User: The target is a non-canonical purine NTP pyrophosphatase from the Terrabacteria group.
Target sequence: MKQITMVTGNLGKLRIAKEIFKAYNIELLHEKMDTFEIQSMDVCEVSKYSALYASKKLNKDVIKADVGYYIEELNGFPGPFLRYINETLISSDIIKMMKDKTNRKIILKECLTYASKDGKIKQFVNEEEATLSDKPYGSGTTFDKIVILKEDALPKSMNKDEKNYKHFEKTLTIYNKMAEYLENL
Starting minibinder: KKRFSSEELRRIQFEVAKELAEEAMERLIAKGNHDPEDVLKAGSEAYDRVISGQDDDDDDLDLLE

Structure prediction before any mutation:
Amino acid sequence: MKQITMVTGNLGKLRIAKEIFKAYNIELLHEKMDTFEIQSMDVCEVSKYSALYASKKLNKDVIKADVGYYIEELNGFPGPFLRYINETLISSDIIKMMKDKTNRKIILKECLTYASKDGKIKQFVNEEEATLSDKPYGSGTTFDKIVILKEDALPKSMNKDEKNYKHFEKTLTIYNKMAEYLENL
Amino acid sequence: KKRFSSEELRRIQFEVAKELAEEAMERLIAKGNHDPEDVLKAGSEAYDRVISGQDDDDDDLDLLE
Repeated sequence: MKQITMVTGNLGKLRIAKEIFKAYNIELLHEKMDTFEIQSMDVCEVSKYSALYASKKLNKDVIKADVGYYIEELNGFPGPFLRYINETLISSDIIKMMKDKTNRKIILKECLTYASKDGKIKQFVNEEEATLSDKPYGSGTTFDKIVILKEDALPKSMNKDEKNYKHFEKTLTIYNKMAEYLENL
Repeated sequence: KKRFSSEELRRIQFEVAKELAEEAMERLIAKGNHDPEDVLKAGSEAYDRVISGQDDDDDDLDLLE
């Protein structure tokens, strides 16, 4: 059975990834560690260097996911720095920045990076178009309360009942692609 | 070789959310906190992080481990 280490502080992503990788006969190990994020608006660049750092520090082959949110009217703000904004601004701050803007488009991008001990890199990317609401809904992070996925009527914070969920987040499909890639190495 | 459909991945997501919510509540009770408001809040937060808040890197779910 192949082994790969996932570097994450997100238990939900870890548990979901474990279930997916199990079907490919891959045991997913867990490490939680601090990495650093380079000052790039490209989440794939951020993820690449973070995964390489983790791989070298742990002396292991790793996978690492990184997420960027790109508001078109704000020239791609906040990009890969989602956590920084979720910790420093509230939903009404974003709504205020977007006052009187008719273009409500936001791009959600997740990059899943494999980094080997030898410096080999493989990335899979999911990109999903969403819209920003004009007021906050429910509870959750700053962006959870205002980001409406393409097939939803209300922000992500309101998608808590399986009966009412109309759309799967395509982001999780990149875990299938990564598991398939790793199985064939 | 198996590739999960989008619907299958979503079902796994909801099942994991339920599992982590139960684990969060059980862990709090095991540590001696039986306050129903605290216990339900811990479960709800764990559930919501999987369903709606999974995009933040380095989420603080340490009490679930």
All structures and binding effects here are predictions from modelled interfaces, not measurements.

The first step is Leu20→Ala + Gln54→Trp. Binder Leu20 rests against target Leu11 and Arg15, and Gln54's backbone hydrogen-bonds to target Asn10. Would this set the binder back?

Reply: Yes, predicted binding worsens, so the starting design remains the incumbent. Ala20 only grazes target Arg15. Trp54 reaches target Lys13, Ile16, Phe168 and their neighbours, and hydrogen-bonds to Glu110. Lost packing at position 20 or the bulky ring could be responsible.

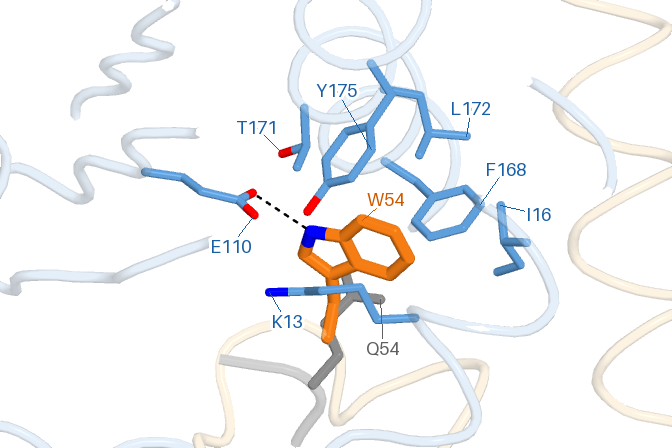
Gln54→Trp near target Lys13, Ile16, Glu110 and Phe168, with the old side chain gray, the new one orange and target residues blue. Only one of the repeated predictions is pictured each time, with dashes for its possible hydrogen bonds; the text counts only contacts that most of the models share.

User: Next is Ile51→Val + Asp62→Asn. Binder Ile51 brushes target Asn159, Lys160 and Glu169, while Asp62 forms a salt bridge with target Lys32. Does the variant retain, exceed or fall short of the incumbent's binding?

Reply: It is predicted to exceed it, and both mutations are carried forward. The binder shifts, with Val51's backbone hydrogen-bonding to target Asn159 and Asn62 just reaching target Arg83. The new seating may explain the gain, but neither mutation can be credited alone.

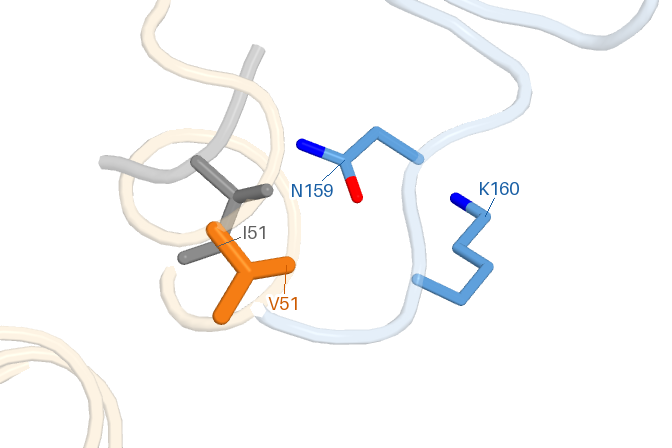
Ile51→Val beside target Asn159 and Lys160.

User: Binder Leu20 still lies against target Leu11 and Arg15. Asp56 bonds to target Arg83, Asn86 and, through its backbone, Asn10. Tell me if Leu20→Met + Asp56→Gly compromises binding.

Reply: Yes, modelled binding is compromised, and the incumbent stays. Met20 keeps leucine's partners and adds target Gly12, while Gly56 holds only the bond to Asn10. Both new residues are more flexible, so either might be costlier to fix in place.

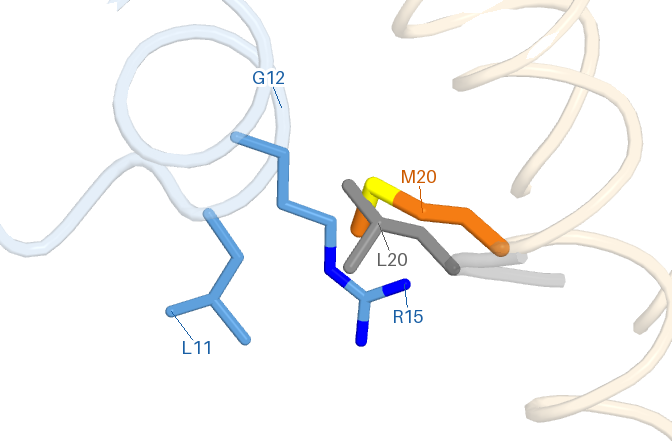
Leu20→Met with target Leu11, Gly12 and Arg15.

User: Does Asp56→Leu alone, replacing that same partner of target Arg83, Asn86 and Asn10, reduce the binder's hold?

Reply: Yes, the computed hold is reduced. The pose moves, leaving Leu56 with a backbone hydrogen bond to target Leu11, and binder Asp55 loses its salt bridge to target Lys13. A bulky hydrophobic side chain probably suits this polar site poorly.

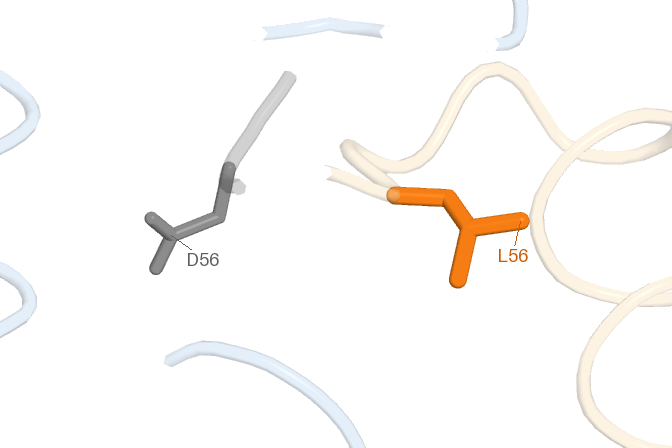
Asp56→Leu, with the old binder laid onto the new pose and no target residue close enough to draw.

User: Binder Arg10, in the first helix, leans on target Glu162. After Arg10→Lys, does the binder attach better?

Reply: No, it is expected to attach about as before, so arginine stays. Lys10 also meets target Glu162, and in this design either long, positive side chain seems adequate.

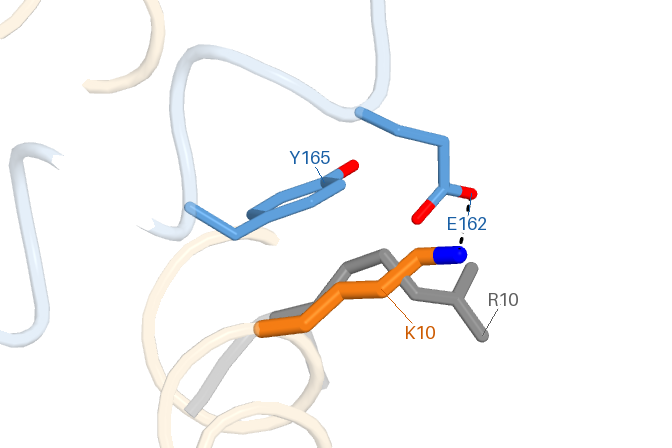
Arg10→Lys near target Glu162 and Tyr165.

User: Binder Phe14 contacts target Asp161 and Glu162, and Asp56 has its bonds to target Arg83, Asn86 and Asn10. What happens to binding with Phe14→Leu + Asp56→Ser?

Reply: Predicted binding likely stays put, and neither mutation is kept. Leu14 retains target Glu162 and Ser56 retains the backbone bond to Asn10. Binder Arg10 gains contacts with target Asp161 and Tyr165, perhaps compensating. The salt bridge at position 56 therefore looks dispensable, at least in this combination.

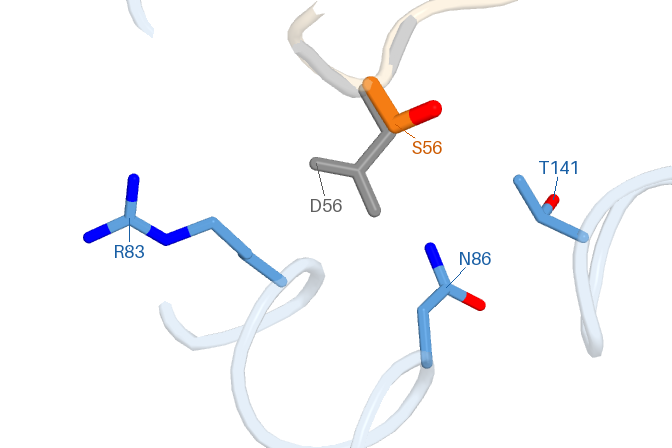
Asp56→Ser near target Arg83, Asn86 and Thr141.

User: Binder Val16 sits against target Arg15 and Ile16. Would Val16→Leu be a move backward?

Reply: Yes, binding worsens in the prediction. Leu16 touches target Gly12 and Arg15 but leaves Ile16, and binder Leu20 loses its contact with Arg15. The longer side chain may disturb the close fit between the helices.

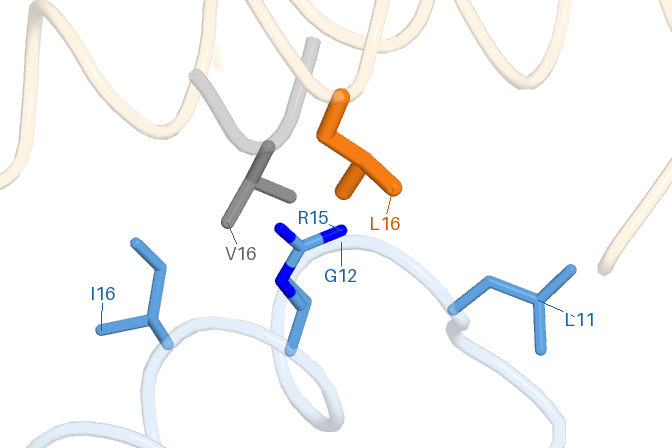
Val16→Leu among target Leu11, Gly12, Arg15 and Ile16.

User: Binder Leu9 packs against target Glu169 and Leu172. Determine whether Leu9→Glu retains, exceeds or falls short of the incumbent's binding.

Reply: It exceeds it by a large predicted margin and becomes the incumbent. Glu9 still touches target Leu172 and adds a hydrogen bond to Asn176. Binder Lys2, Glu7 and Arg10 also gain contacts, with target Asn176, Tyr165 and Asp161 respectively. Glutamate plausibly suits this mixed surface because its carbon stem can pack while its tip accepts a hydrogen bond.

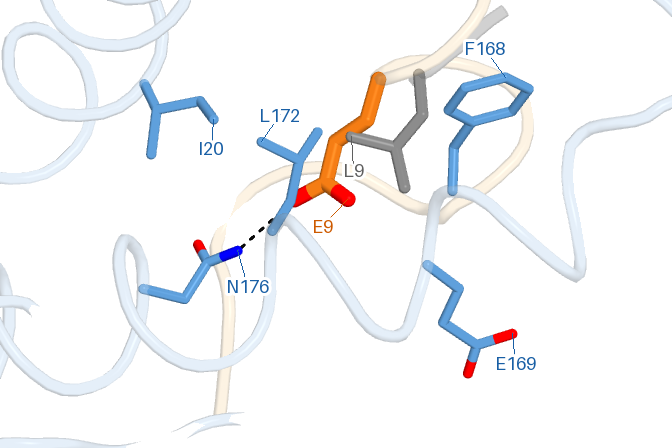
Leu9→Glu near target Glu169, Leu172 and Asn176.

User: Binder Phe4 rests on target Ala23, and Glu7 on target Tyr165. Tell me whether Phe4→His + Glu7→His compromises binding.

Reply: Yes, severely, according to the prediction. His7 keeps target Tyr165, but His4 leaves Ala23 and only skims Asn176. Binder Arg3 also comes away from target Ala23 and Tyr24. Losing the hydrophobic ring may loosen the N-terminus, though the two mutations cannot be separated.

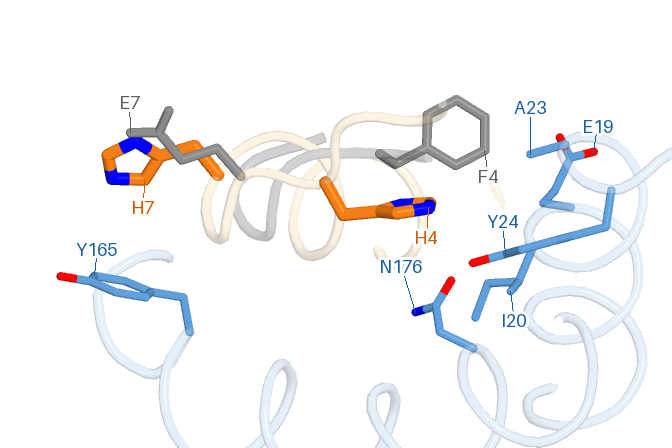
Phe4→His + Glu7→His near target Ala23, Tyr24, Tyr165 and Asn176.

User: Binder Leu20 covers target Leu11 and Arg15, while Gln54 touches target Thr141 and bonds through its backbone to Asn10. Does Leu20→Phe + Gln54→Leu weaken the hold?

Reply: Yes, the predicted hold is far weaker. No reliable binding arrangement emerges, so the new contacts are unknown. Crowding at position 20 or lost polarity at position 54 are only possibilities.

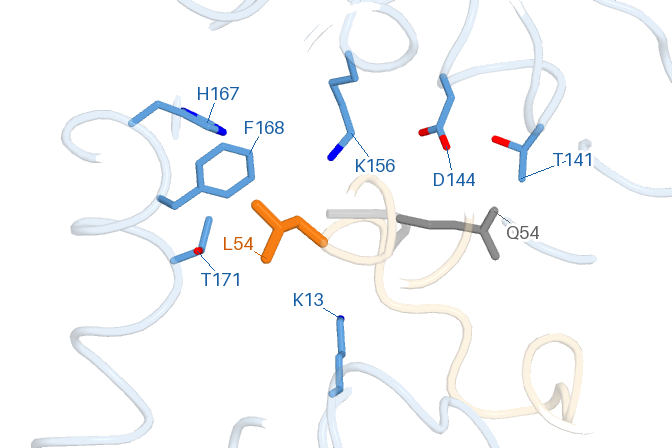
Gln54→Leu, laid onto the earlier design's pose, near target Lys13, Thr141, Asp144 and Lys156.

User: Binder Ser52, in the second helix, makes only glancing contact with target Asp144, Lys156, Asn159 and Phe168. Does the binder attach better after Ser52→Ala?

Reply: No, it is predicted to attach far less well. Ala52 still brushes target Lys156 and Asn159. The hydroxyl may matter in these polar surroundings, but such faint contacts do not explain so large a drop.

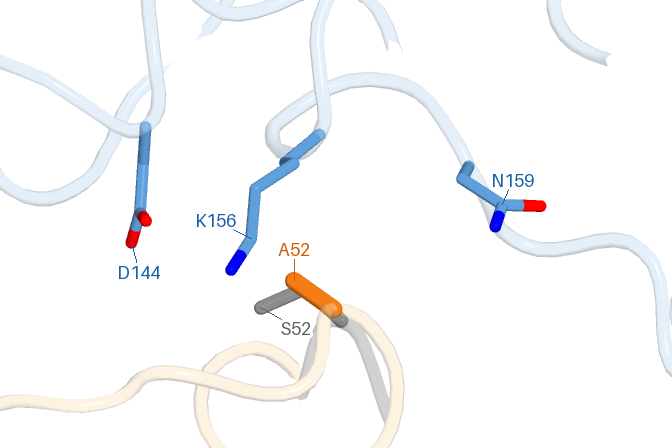
Ser52→Ala near target Asp144, Lys156 and Asn159.

User: Binder Glu23 forms a salt bridge with target Arg15. What happens to binding with Glu23→Asp?

Reply: Computed binding likely falls sharply. Asp23 keeps the bridge, but binder Phe14 loses target Asp161 and Val51 loses target Lys160. A shorter side chain might pull the binder out of position to reach the same arginine, so matching the charge appears insufficient.

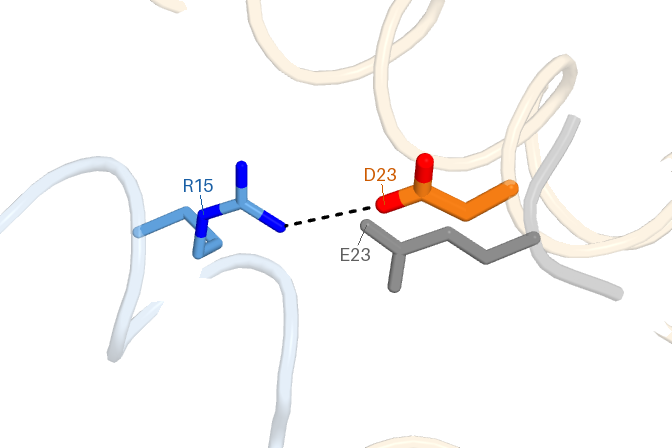
Glu23→Asp beside target Arg15.

User: Binder Gln54 contacts target Asn10 and Thr141. Would Gln54→Trp, this time alone, be a setback?

Reply: Yes, predicted binding worsens greatly. Trp54 again lies among target Lys13, Ile16, Phe168 and Leu172 and hydrogen-bonds to Glu110, but the Asn10 bond disappears. Binder Glu7 loses target Tyr165, and Arg10 loses target Asp161 and Phe168. The ring seems to win its packing at the expense of contacts elsewhere.

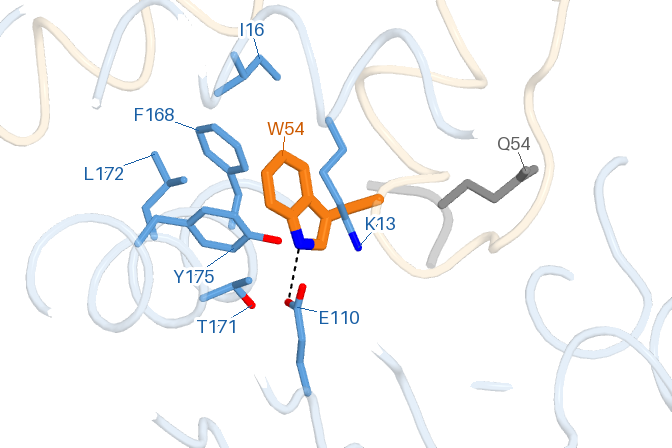
Gln54→Trp among target Lys13, Ile16, Glu110, Phe168 and Leu172.

User: Binder Asp48 forms a salt bridge with target Lys160, and Gly53's backbone hydrogen-bonds to target Lys156. Does Asp48→Lys + Gly53→Val retain, exceed or fall short of the incumbent's binding?

Reply: It falls far short in the prediction, with no trustworthy placement on the target. Lys48 could repel target Lys160, and Val53 might not adopt the loop shape that glycine allows. Either could be enough.

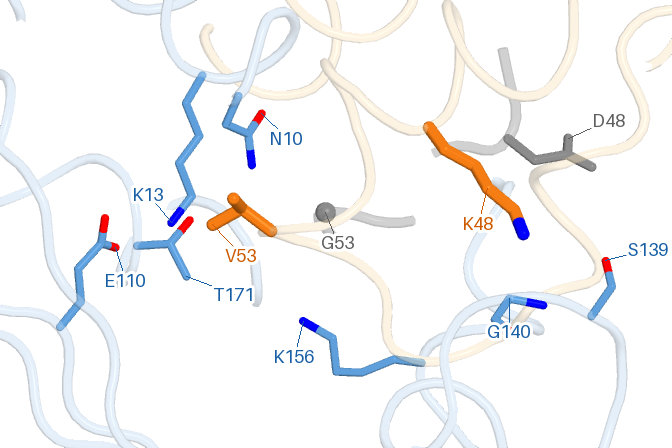
Gly53→Val from the Asp48→Lys + Gly53→Val variant, laid onto the earlier design's pose, near target Asn10, Lys13 and Lys156.

User: Binder Gln13 lies against target Ile16 and Phe168, and Val51 against target Lys160. Tell me if Gln13→His + Val51→Ile compromises binding.

Reply: Yes, modelled binding is heavily compromised. Both new residues keep those partners, yet binder Arg3, Glu7 and Arg10 lose contacts with target Ala23, Tyr165 and Asp161 respectively. The larger side chains may nudge the binder out of place, though the local contacts identify no culprit.

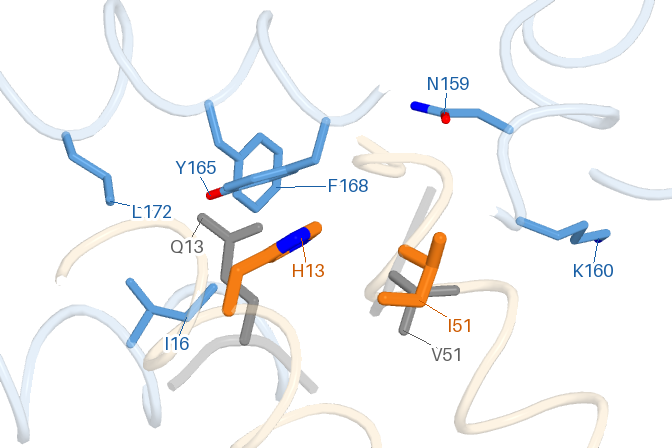
Gln13→His + Val51→Ile near target Ile16, Lys160 and Phe168.

User: Binder Arg10 now hydrogen-bonds to the backbone of target Asp161 and touches Glu162, Tyr165 and Phe168. Ser52 just reaches target Asp144, Lys156, Asn159 and Phe168. Does Arg10→Lys + Ser52→Gly loosen the hold?

Reply: Yes, the expected hold is much reduced, and no dependable pose is found. Lysine was tolerated earlier, but arginine has since gained partners. Glycine removes the serine hydroxyl, as alanine did, and may destabilize the helix. Either mutation could contribute.

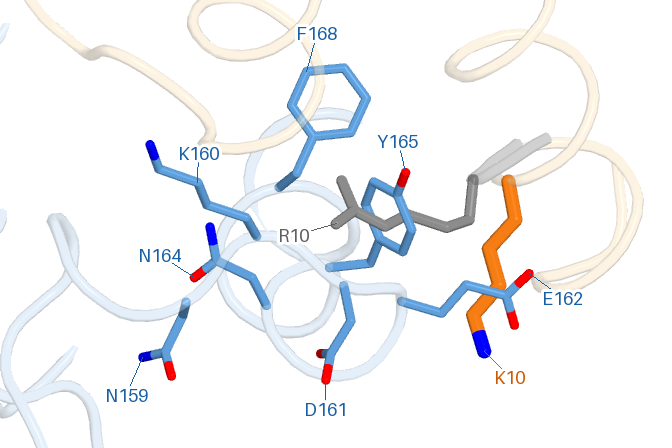
Arg10→Lys near target Asp161, Glu162, Tyr165 and Phe168.

User: Which design is best overall, and what does this target want from a binder?

Reply: The best carries Ile51→Val + Asp62→Asn + Leu9→Glu. It has a confidently modelled interface and is predicted to bind far better than the start.
Final sequence: KKRFSSEEERRIQFEVAKELAEEAMERLIAKGNHDPEDVLKAGSEAYDRVVSGQDDDDDDLNLLE

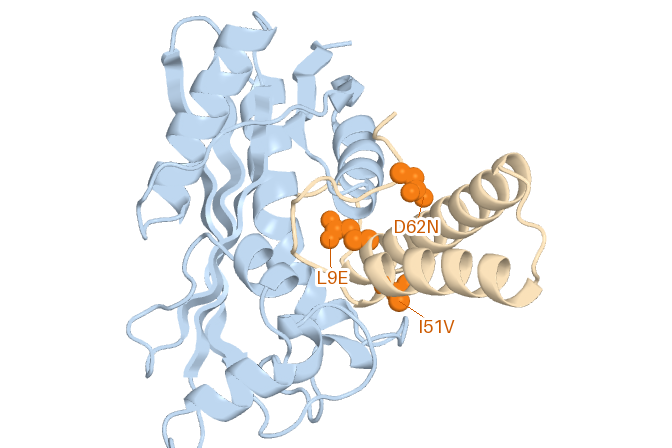
The whole final complex, with the target pale blue, the binder pale orange and the side chains that differ from the start as orange spheres.

Along the binder's first helix, the predictions favor glutamate at position 9, reaching target Leu172 and Asn176, compact valine at 16, against target Arg15 and Ile16, and the full length of glutamate at 23, pairing with Arg15. Binder Phe4, Arg10, Gln13 and Leu20 also look worth keeping, although the losses on changing them all come from paired mutations.

In the second helix and following loop, the predictions favor serine at 52 and glutamine over tryptophan at 54. Less directly, they support an acid at 48 facing target Lys160, valine at 51 and glycine at 53. Binder Asp55, never mutated, bridges target Lys13 and Lys156, while position 56 seems to suit a small polar residue.

The changes to avoid, on these predictions, are extra bulk at binder positions 16 and 54, leucine at 56, shortening the acid at 23 and removing the hydroxyl at 52. The modelled interface favors side chains that add a contact while leaving the rest of the binder well seated.